Recognition of a Phage Tail Collar Domain Protein by a Nanobody

The target is a phage tail collar domain-containing protein from Paenibacillus, possibly a single domain of it, with this sequence: MNKPYLGEIRKFTGESAPAGWVFCNGQELSVEQYQSLYAVIGAAYGGDGVNTFKVPELPQVKCFRTRENTAVQQQFMIATEGLVHEWNELRLT

Its binding site combines an exposed strand with nearby loops and helical residues. The binder is a 124-residue nanobody that starts from this sequence: QVQLQESGGGLVQAGGSLRLSCAASGRTDSINFGGWFRQAPGKEREFVAAVRLSSGSTYYADSVKGRFTISRDNAKNTVFLQMNSLKPEDTAVYYCAGHTIPVFSRDEDIYAYWGKGTQVTVSS

This is the structural model for those sequences.
Amino acid sequence: MNKPYLGEIRKFTGESAPAGWVFCNGQELSVEQYQSLYAVIGAAYGGDGVNTFKVPELPQVKCFRTRENTAVQQQFMIATEGLVHEWNELRLT
Amino acid sequence: QVQLQESGGGLVQAGGSLRLSCAASGRTDSINFGGWFRQAPGKEREFVAAVRLSSGSTYYADSVKGRFTISRDNAKNTVFLQMNSLKPEDTAVYYCAGHTIPVFSRDEDIYAYWGKGTQVTVSS
């Protein structure tokens, strides 16, 4: 499994995002709690840009059932920690 | 409103090189990433490489790292893929793609703009 880049977007199947990720549901996040991600995307998707910012709102990818008749849903998630390519990637705008 | 056009595909012997180009036209000012995907017969389309157009930072699939180099020329709105040490497994249709989100993704569903593809065939 490849280590993500900070701010990388991937699909995920599950009810809760794994540690180090949040789902891309357009929700507000605290700048204080998510300083690294804020450095990458800033307030490009909303928030007050001082105390809060938003993640992208991306649609659900698929909803299907397994052989065990369990509903399965894929969502996009964004990495809140990860590899940093260069200094310039931390200053988006 | 954005159109992507690939060129440079063809037939090459194993161990050889090809250089693909992707020219963008239209409203290109919102595109943050350019990249390449490929699809071999009977397989799903897979990520190959991406470049952040503002900084030139590059990202590669493990299968091509060290052999392929992605680059861009913002003055010409063009992204390039230099493919060296080609293998028969690299045979595929190569698609240029772009997206507007200011972060990296290897997921094709993030990419909003697509070219029609160019065939690359590597003979043994």
């Amino acid at each position: 499994m490849n280590k993500p880049y900070l701010g990388e977007i991937r699909k995920f199947t599950g009810e809760s995002a794994p540690a180090g990720w949040v789902f891309c549901n357009g929700q507000e996040l605290s700048v204080e709690q998510y300083q690294s991600l804020y450095a990458v995307i800033g307030a490009a998707y909303g928030g007050d840009g001082v105390n809060t910012f938003k993640v992208p709102e991306l649609p659900q990818v698929k909803c299907f059932r397994t052989r065990e008749n369990t509903a399965v849903q894929q969502q996009f998630m964004i990495a809140t920690e990860g590899l940093v390519h260069e200094w310039n990637e931390l200053r988006l705008t | 409103q954005v159109q992507l056009q690939e060129s440079g595909g063809g037939l090459v012997q194993a161990g050889g090189s090809l250089r693909l180009s992707c020219a963008a036209s239209g409203r290109t000012d919102s595109i943050n990433f350019g990249g390449w995907f490929r699809q071999a017969p009977g397989k799903e389309r897979e990520f190959v490489a991406a470049v952040r157009l503002s900084s030139g930072s590059t990202y590669y699939a493990d299968s091509v790292k060290g052999r392929f180099t992605i680059s861009r020329d913002n003055a010409k709105n063009t992204v390039f893929l230099q493919m060296n040490s080609l293998k028969p497994e690299d045979t595929a249709v190569y698609y240029c793609a772009g997206h507007t989100i200011p972060v990296f993704s290897r997921d094709e569903d993030i990419y909003a703009y697509w070219g029609k593809g160019t065939q690359v065939t590597v003979s043994s």

Numbering is sequential along each chain and follows no antibody scheme. The nanobody's CDR3 loop lies against the target strand from Gly7 to Lys11, where hydrophobic Ile9 sits among charged Glu8, Arg10 and Lys11. CDR2 meets the target loop residues Tyr5 and His85.

Each candidate is made from the current lead, the best design so far, and compared with it. All structures and outcomes here are computed predictions, untested by experiment.

The first candidate changes Ser57 to Lys in CDR2 and Ser105 to Phe in CDR3, and behaves in the model as a severely compromised binder. Ser57 originally rests on target His85, while Ser105 touches target Ile9 and hydrogen bonds to its backbone. The variant has no reliable binding geometry. A phenyl ring cannot replace a hydroxyl's hydrogen bond, but either substitution could be responsible.

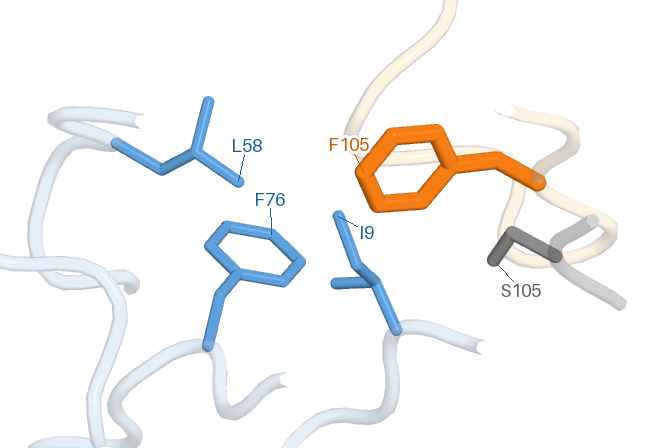
Ser105 to Phe, with the old side chain gray, the new one orange, and target Ile9, Leu58 and Phe76 blue. Each close-up shows one of several predicted models, with close polar atoms joined by dashes; a bond that most other predictions lack is treated as absent in the text.

Predicted affinity following Ile101 to His and Phe104 to Trp, both in CDR3, turns out far lower. In the lead, Ile101 contacts target Ile9 and Leu58, and Phe104 lies against target Tyr5 and Glu8 while pairing its backbone with that of Ile9. No convincing complex emerges, perhaps because of added polarity at 101, added bulk at 104, or both.

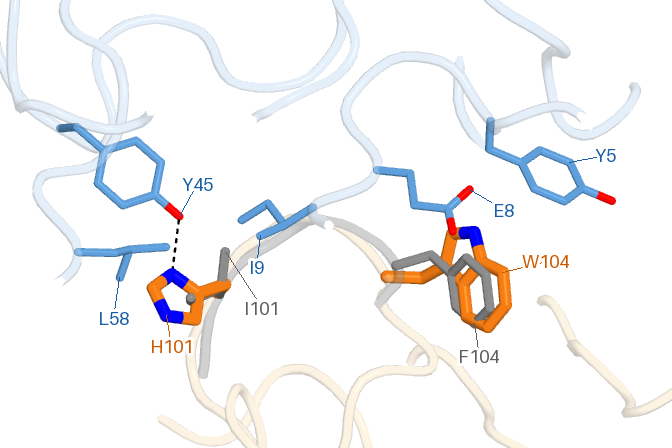
Ile101 to His and Phe104 to Trp, with target Tyr5, Glu8, Ile9, Tyr45 and Leu58.

When Ser57 to Asp is modeled, the complex is destabilized. The aspartate keeps the contact with target His85 and adds a hydrogen bond to target Asn88, while binder Lys65 gains a salt bridge with target Glu86. These gains do not explain the decline, though the cost of stripping water from a carboxylate may contribute.

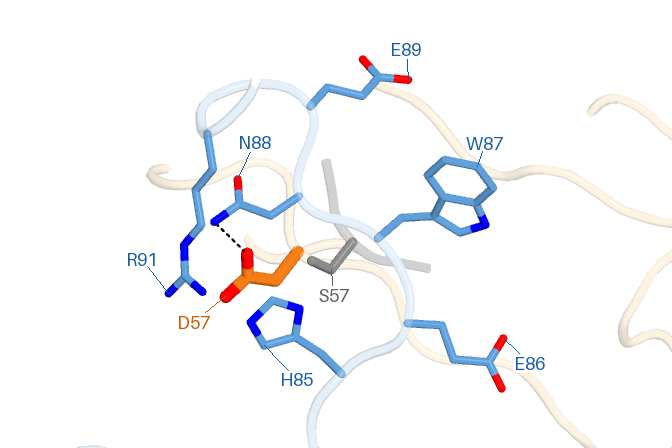
Ser57 to Asp, near target His85, Glu86 and Asn88.

Combining Ser57 to His with Tyr59 to Lys in CDR2 appears highly detrimental to predicted binding. Both original residues touch target His85, and Tyr59 also lies against target Tyr5. The variant cannot be placed with confidence. Flexible, charged lysine is plausibly a poor substitute for a ring among rings, although its effect is not isolated.

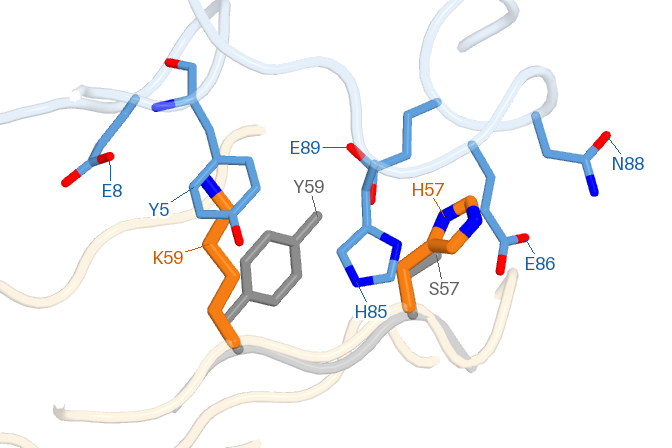
Ser57 to His and Tyr59 to Lys, laid onto the earlier design's pose near target Tyr5, Glu8 and His85.

The variant pairing Tyr59 to Leu with Ile101 to Leu is expected to bind far less tightly than the current lead. The original side chains meet target Tyr5 and His85, and target Ile9 and Leu58, respectively, but the leucines have no dependable placement. Hydrophobic character alone seems insufficient at one or both positions.

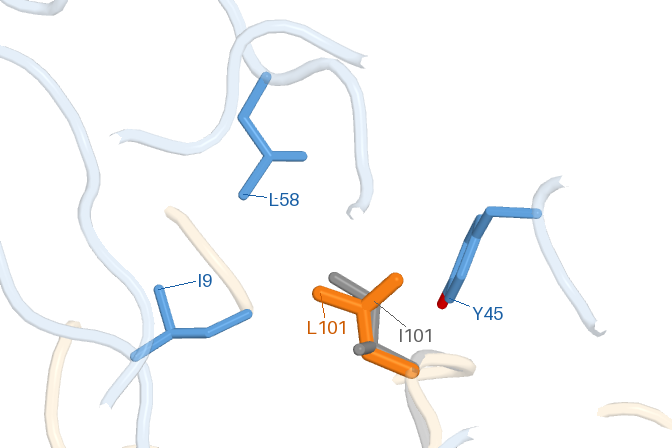
Ile101 to Leu, laid onto the earlier design's pose beside target Ile9, Tyr45 and Leu58.

Once Val103 to Asp and Asp109 to Leu are made in CDR3, the modeled interaction is badly undermined. Val103 normally sits on target Gly7 and Ile9, and Asp109 forms a salt bridge with target Lys11. The pair brings charge to a nonpolar patch and removes it beside a lysine, and either could explain why no credible complex is found.

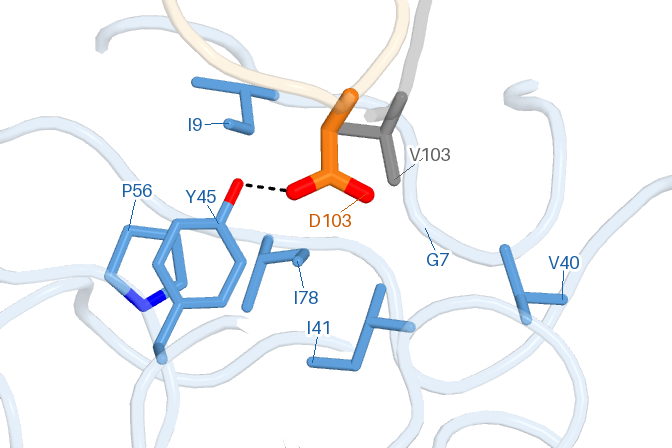
Val103 to Asp, among target Gly7, Ile9, Val40 and Ile41.

The candidate carrying only Ile101 to Val behaves as a much weaker binder in the prediction. The side chain that reaches target Ile9 and Leu58 is shortened by just one carbon, yet the binding geometry becomes uncertain. In this version of CDR3, isoleucine's full length may support either the packing or the shape of the loop.

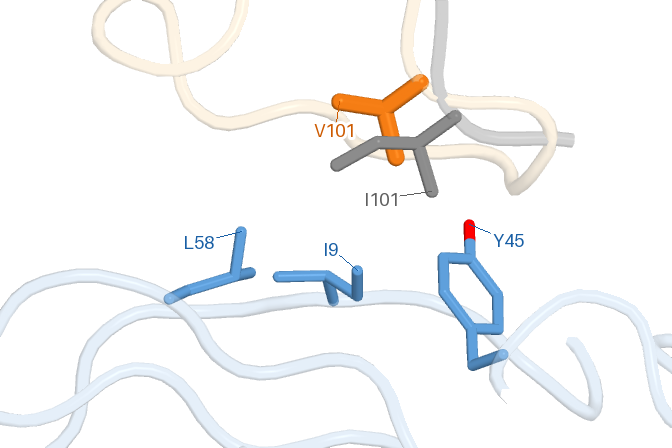
Ile101 to Val, with target Ile9, Tyr45 and Leu58.

Computed affinity after Thr58 to Tyr in CDR2 comes out lower. Thr58 has a backbone hydrogen bond with target His85, whereas the tyrosine only grazes target Trp87, Asn88 and Leu90. Glancing contacts from a large ring apparently do not repay the loss of a directional bond.

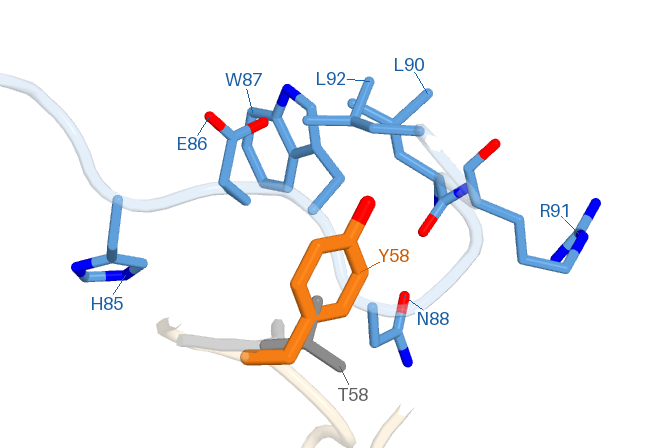
Thr58 to Tyr, near target His85, Trp87, Asn88 and Leu90.

When Tyr59 to Leu is modeled alone, the complex is greatly destabilized. The packing against target Tyr5 and His85 gives way to no well-defined arrangement, suggesting that these rings prefer a flat aromatic partner. This substitution could by itself account for the earlier double-leucine result, so the effect of leucine at 101 remains unknown.

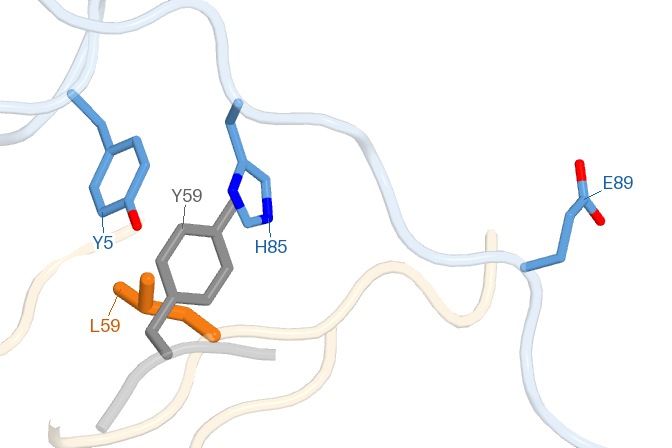
Tyr59 to Leu, with target Tyr5, His85 and Glu89.

Asp107 to Glu in CDR3 appears beneficial to predicted binding. The aspartate touches target Lys11 and Phe76 and forms a salt bridge with that lysine. Glutamate instead lies along target Arg10 and Lys11 and hydrogen bonds to the Lys11 backbone. Its extra methylene probably lets it reach the strand while keeping negative charge near basic residues. This candidate becomes the current lead.

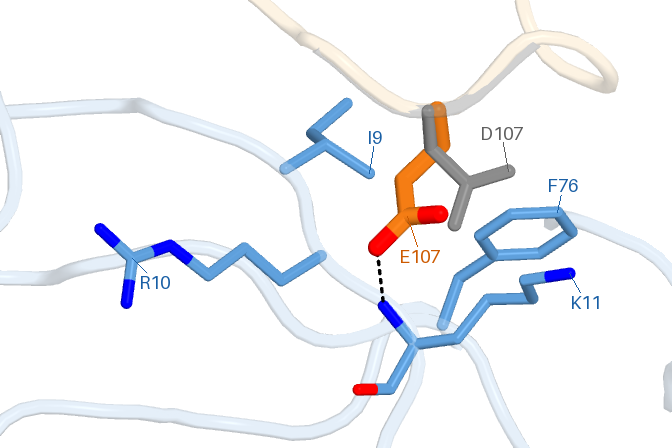
Asp107 to Glu, with target Ile9, Arg10, Lys11 and Phe76.

The Val103 to Thr variant is predicted to bind about as well as the current lead. Threonine has nearly valine's shape and keeps the contacts with target Gly7 and Ile9. It adds a hydrogen bond to the Gly7 backbone, and both it and binder Pro102 now touch target Ile41. The cost of burying a hydroxyl may cancel these gains. The lead retains valine.

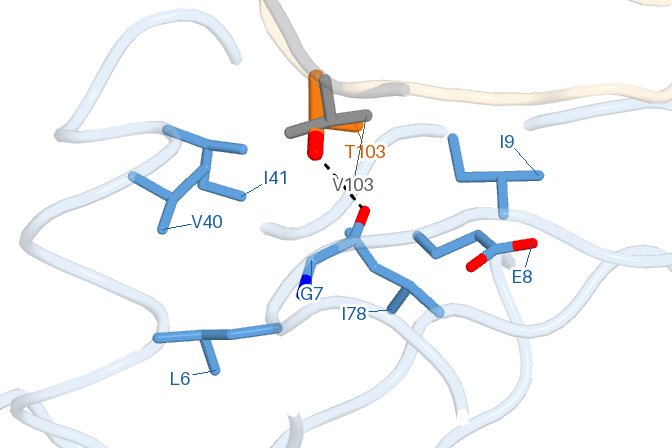
Val103 to Thr, among target Gly7, Ile9, Val40 and Ile41.

With Val103 to Leu and Ser105 to Tyr in place, the computed interaction is sharply weakened. Both original side chains are compact and sit against target Ile9, with the serine also bonded to its backbone. Their larger replacements yield no trustworthy complex. Crowding along the strand is a likely cause, though it cannot be assigned to either position.

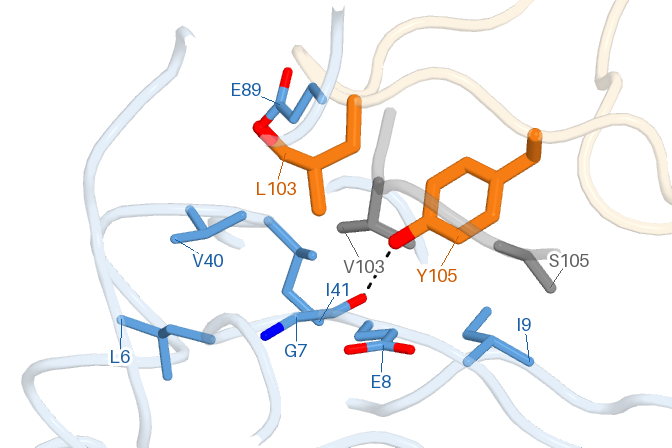
Val103 to Leu and Ser105 to Tyr, near target Gly7, Glu8, Ile9 and Ile41.

A candidate with Pro102 to Arg and Phe104 to Gly behaves in the model as a greatly impaired binder. In the lead, Pro102 leans on target Tyr45 and Phe104 on target Tyr5 and Glu8, but the variant's position is unresolved. The new charge, the missing ring and a more flexible CDR3 could all contribute.

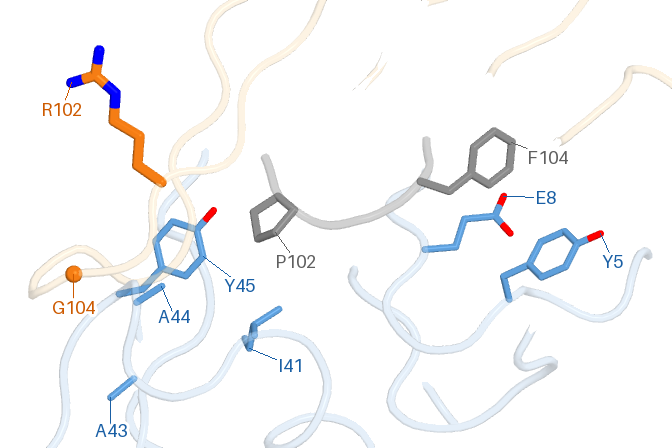
Pro102 to Arg and Phe104 to Gly, laid onto the earlier design's pose near target Tyr5, Glu8, Ile41 and Tyr45.

Predicted affinity following Thr100 to Val in CDR3 turns out lower. Neither residue makes steady contact with the target, so the interface offers no explanation. The threonine hydroxyl may help organize the loop.

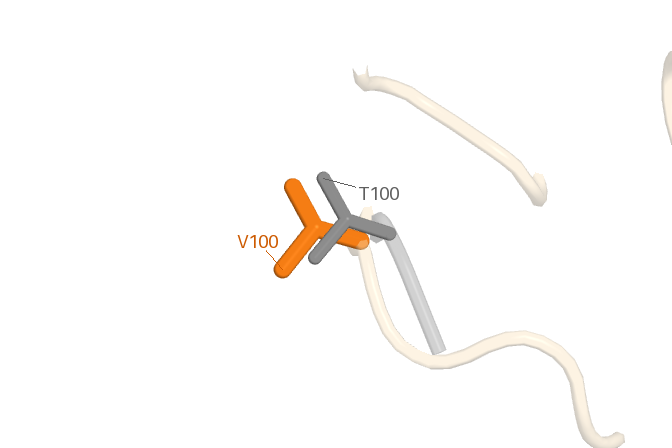
Thr100 to Val, with no target residue close enough to be drawn.

When Tyr59 to Pro and Ser105 to Arg are modeled together, the complex is strongly destabilized. Proline removes the ring that meets target Tyr5 and His85, and arginine puts a long cation where serine bonds to the target Ile9 backbone. No settled arrangement results, and either change might be enough to cause this.

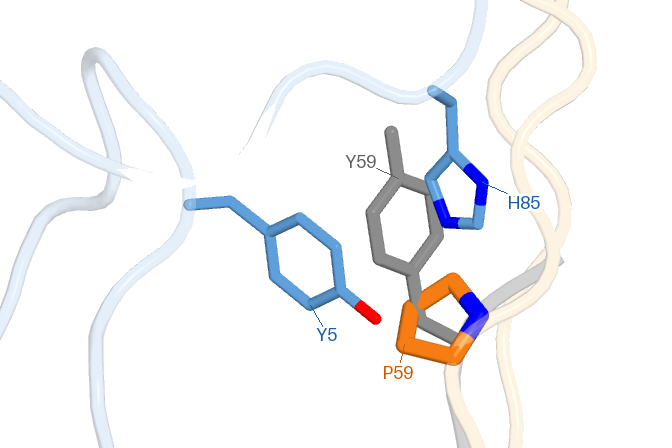
Tyr59 to Pro, laid onto the earlier design's pose beside target Tyr5 and His85.

Asn32 to Lys in CDR1, together with Arg106 to Tyr in CDR3, appears favorable for modeled binding. Position 32 has no steady target contact before or after. Arg106 forms a salt bridge with target Glu8 but lies close to the like charge of target Arg10, whereas tyrosine packs against Arg10 and hydrogen bonds to it. Replacing repulsion with attraction is a plausible explanation, although the two substitutions are not tested separately. Both join Glu107 in the current lead.

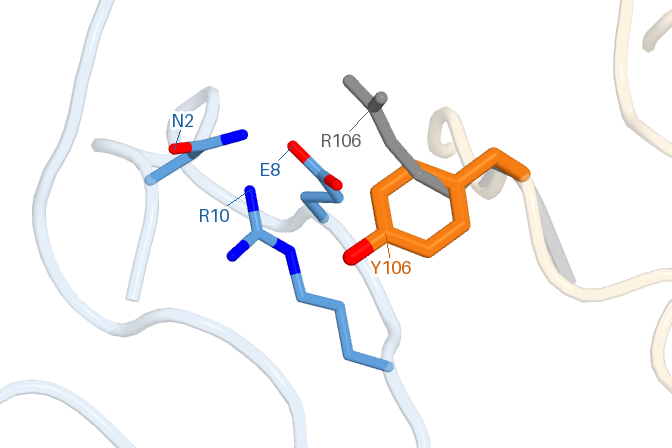
Arg106 to Tyr, with target Asn2, Glu8 and Arg10.

The Pro102 to Val variant is expected to bind more tightly than the current lead. Valine keeps the contact with target Tyr45, reaches target Ile41 and gains a backbone hydrogen bond to Tyr45, possibly through the amide hydrogen that proline lacks. Meanwhile, binder Ser57 leaves target His85, and binder Ile101 leaves target Ile9 and Leu58. The new contacts seem to outweigh these losses, and Val102 is carried forward.

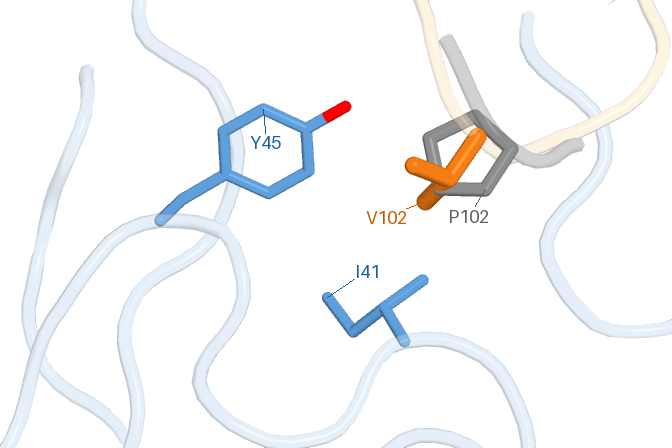
Pro102 to Val, with target Ile41 and Tyr45.

Once Phe104 to Leu is made, the predicted interaction is severely undermined. Leucine retains the contact with target Tyr5 and the backbone pairing with target Ile9, but no longer touches target Glu8. Binder Tyr106 shifts onto Glu8 and gives up its packing and hydrogen bond with target Arg10. The phenyl ring may therefore both cover the target and keep a neighbor in position.

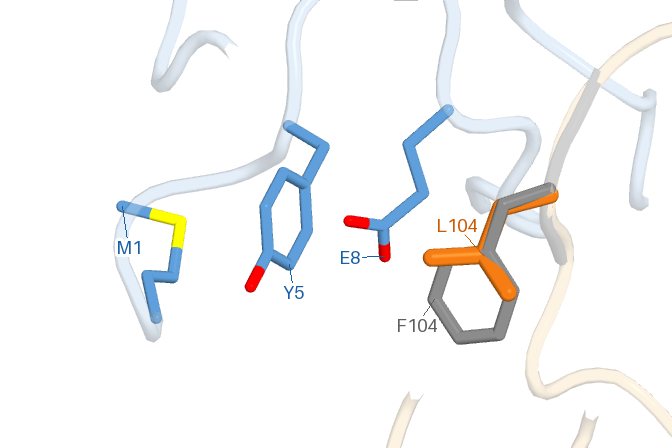
Phe104 to Leu, with target Met1, Tyr5 and Glu8.

The best design overall carries Asn32 to Lys, Pro102 to Val, Arg106 to Tyr and Asp107 to Glu. It has a confidently modeled interface and is predicted to bind far better than the starting nanobody. Its sequence is: QVQLQESGGGLVQAGGSLRLSCAASGRTDSIKFGGWFRQAPGKEREFVAAVRLSSGSTYYADSVKGRFTISRDNAKNTVFLQMNSLKPEDTAVYYCAGHTIVVFSYEEDIYAYWGKGTQVTVSS

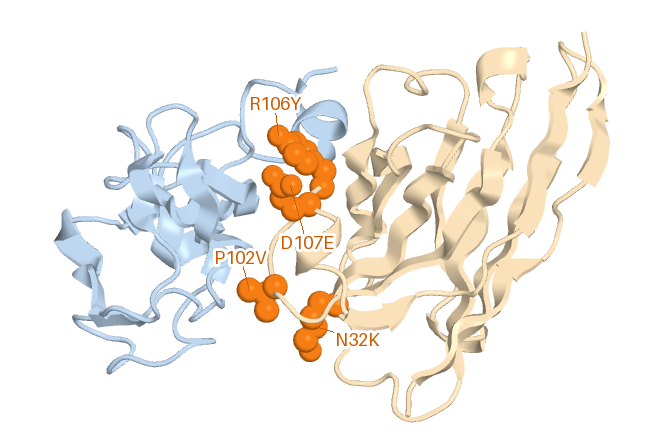
The whole final complex, with the target pale blue, the binder pale orange and the side chains that differ from the start as orange spheres.

For this target, the predictions favor a binder whose CDR3 fits closely along the Gly7 to Lys11 strand. Phe104 pairs with the backbone of target Ile9 and lays its ring against target Tyr5 and Glu8. Compact side chains surround it: valine at 102 against target Ile41 and Tyr45, valine or threonine at 103, and serine at 105, although larger residues at 105 are tried only alongside other substitutions. Toward target Arg10 and Lys11, the favored set is neutral tyrosine at 106, introduced with Lys32, followed by glutamate at 107 and the retained Asp109. Binder Ile110 covers target Ile9 and Phe76, and CDR2 contributes an aromatic Tyr59 against target Tyr5.

The predictions argue against replacing the rings at 59 and 104 with leucine and, less directly, against bulk or charge at 103 and 105 or a positive charge beside target Arg10. They also favor leaving Ser57, Thr58, Thr100 and Ile101 alone, even though these lie outside the final interface. An added salt bridge or hydrogen bond is no guarantee of improvement, and close fit along the strand appears to matter more.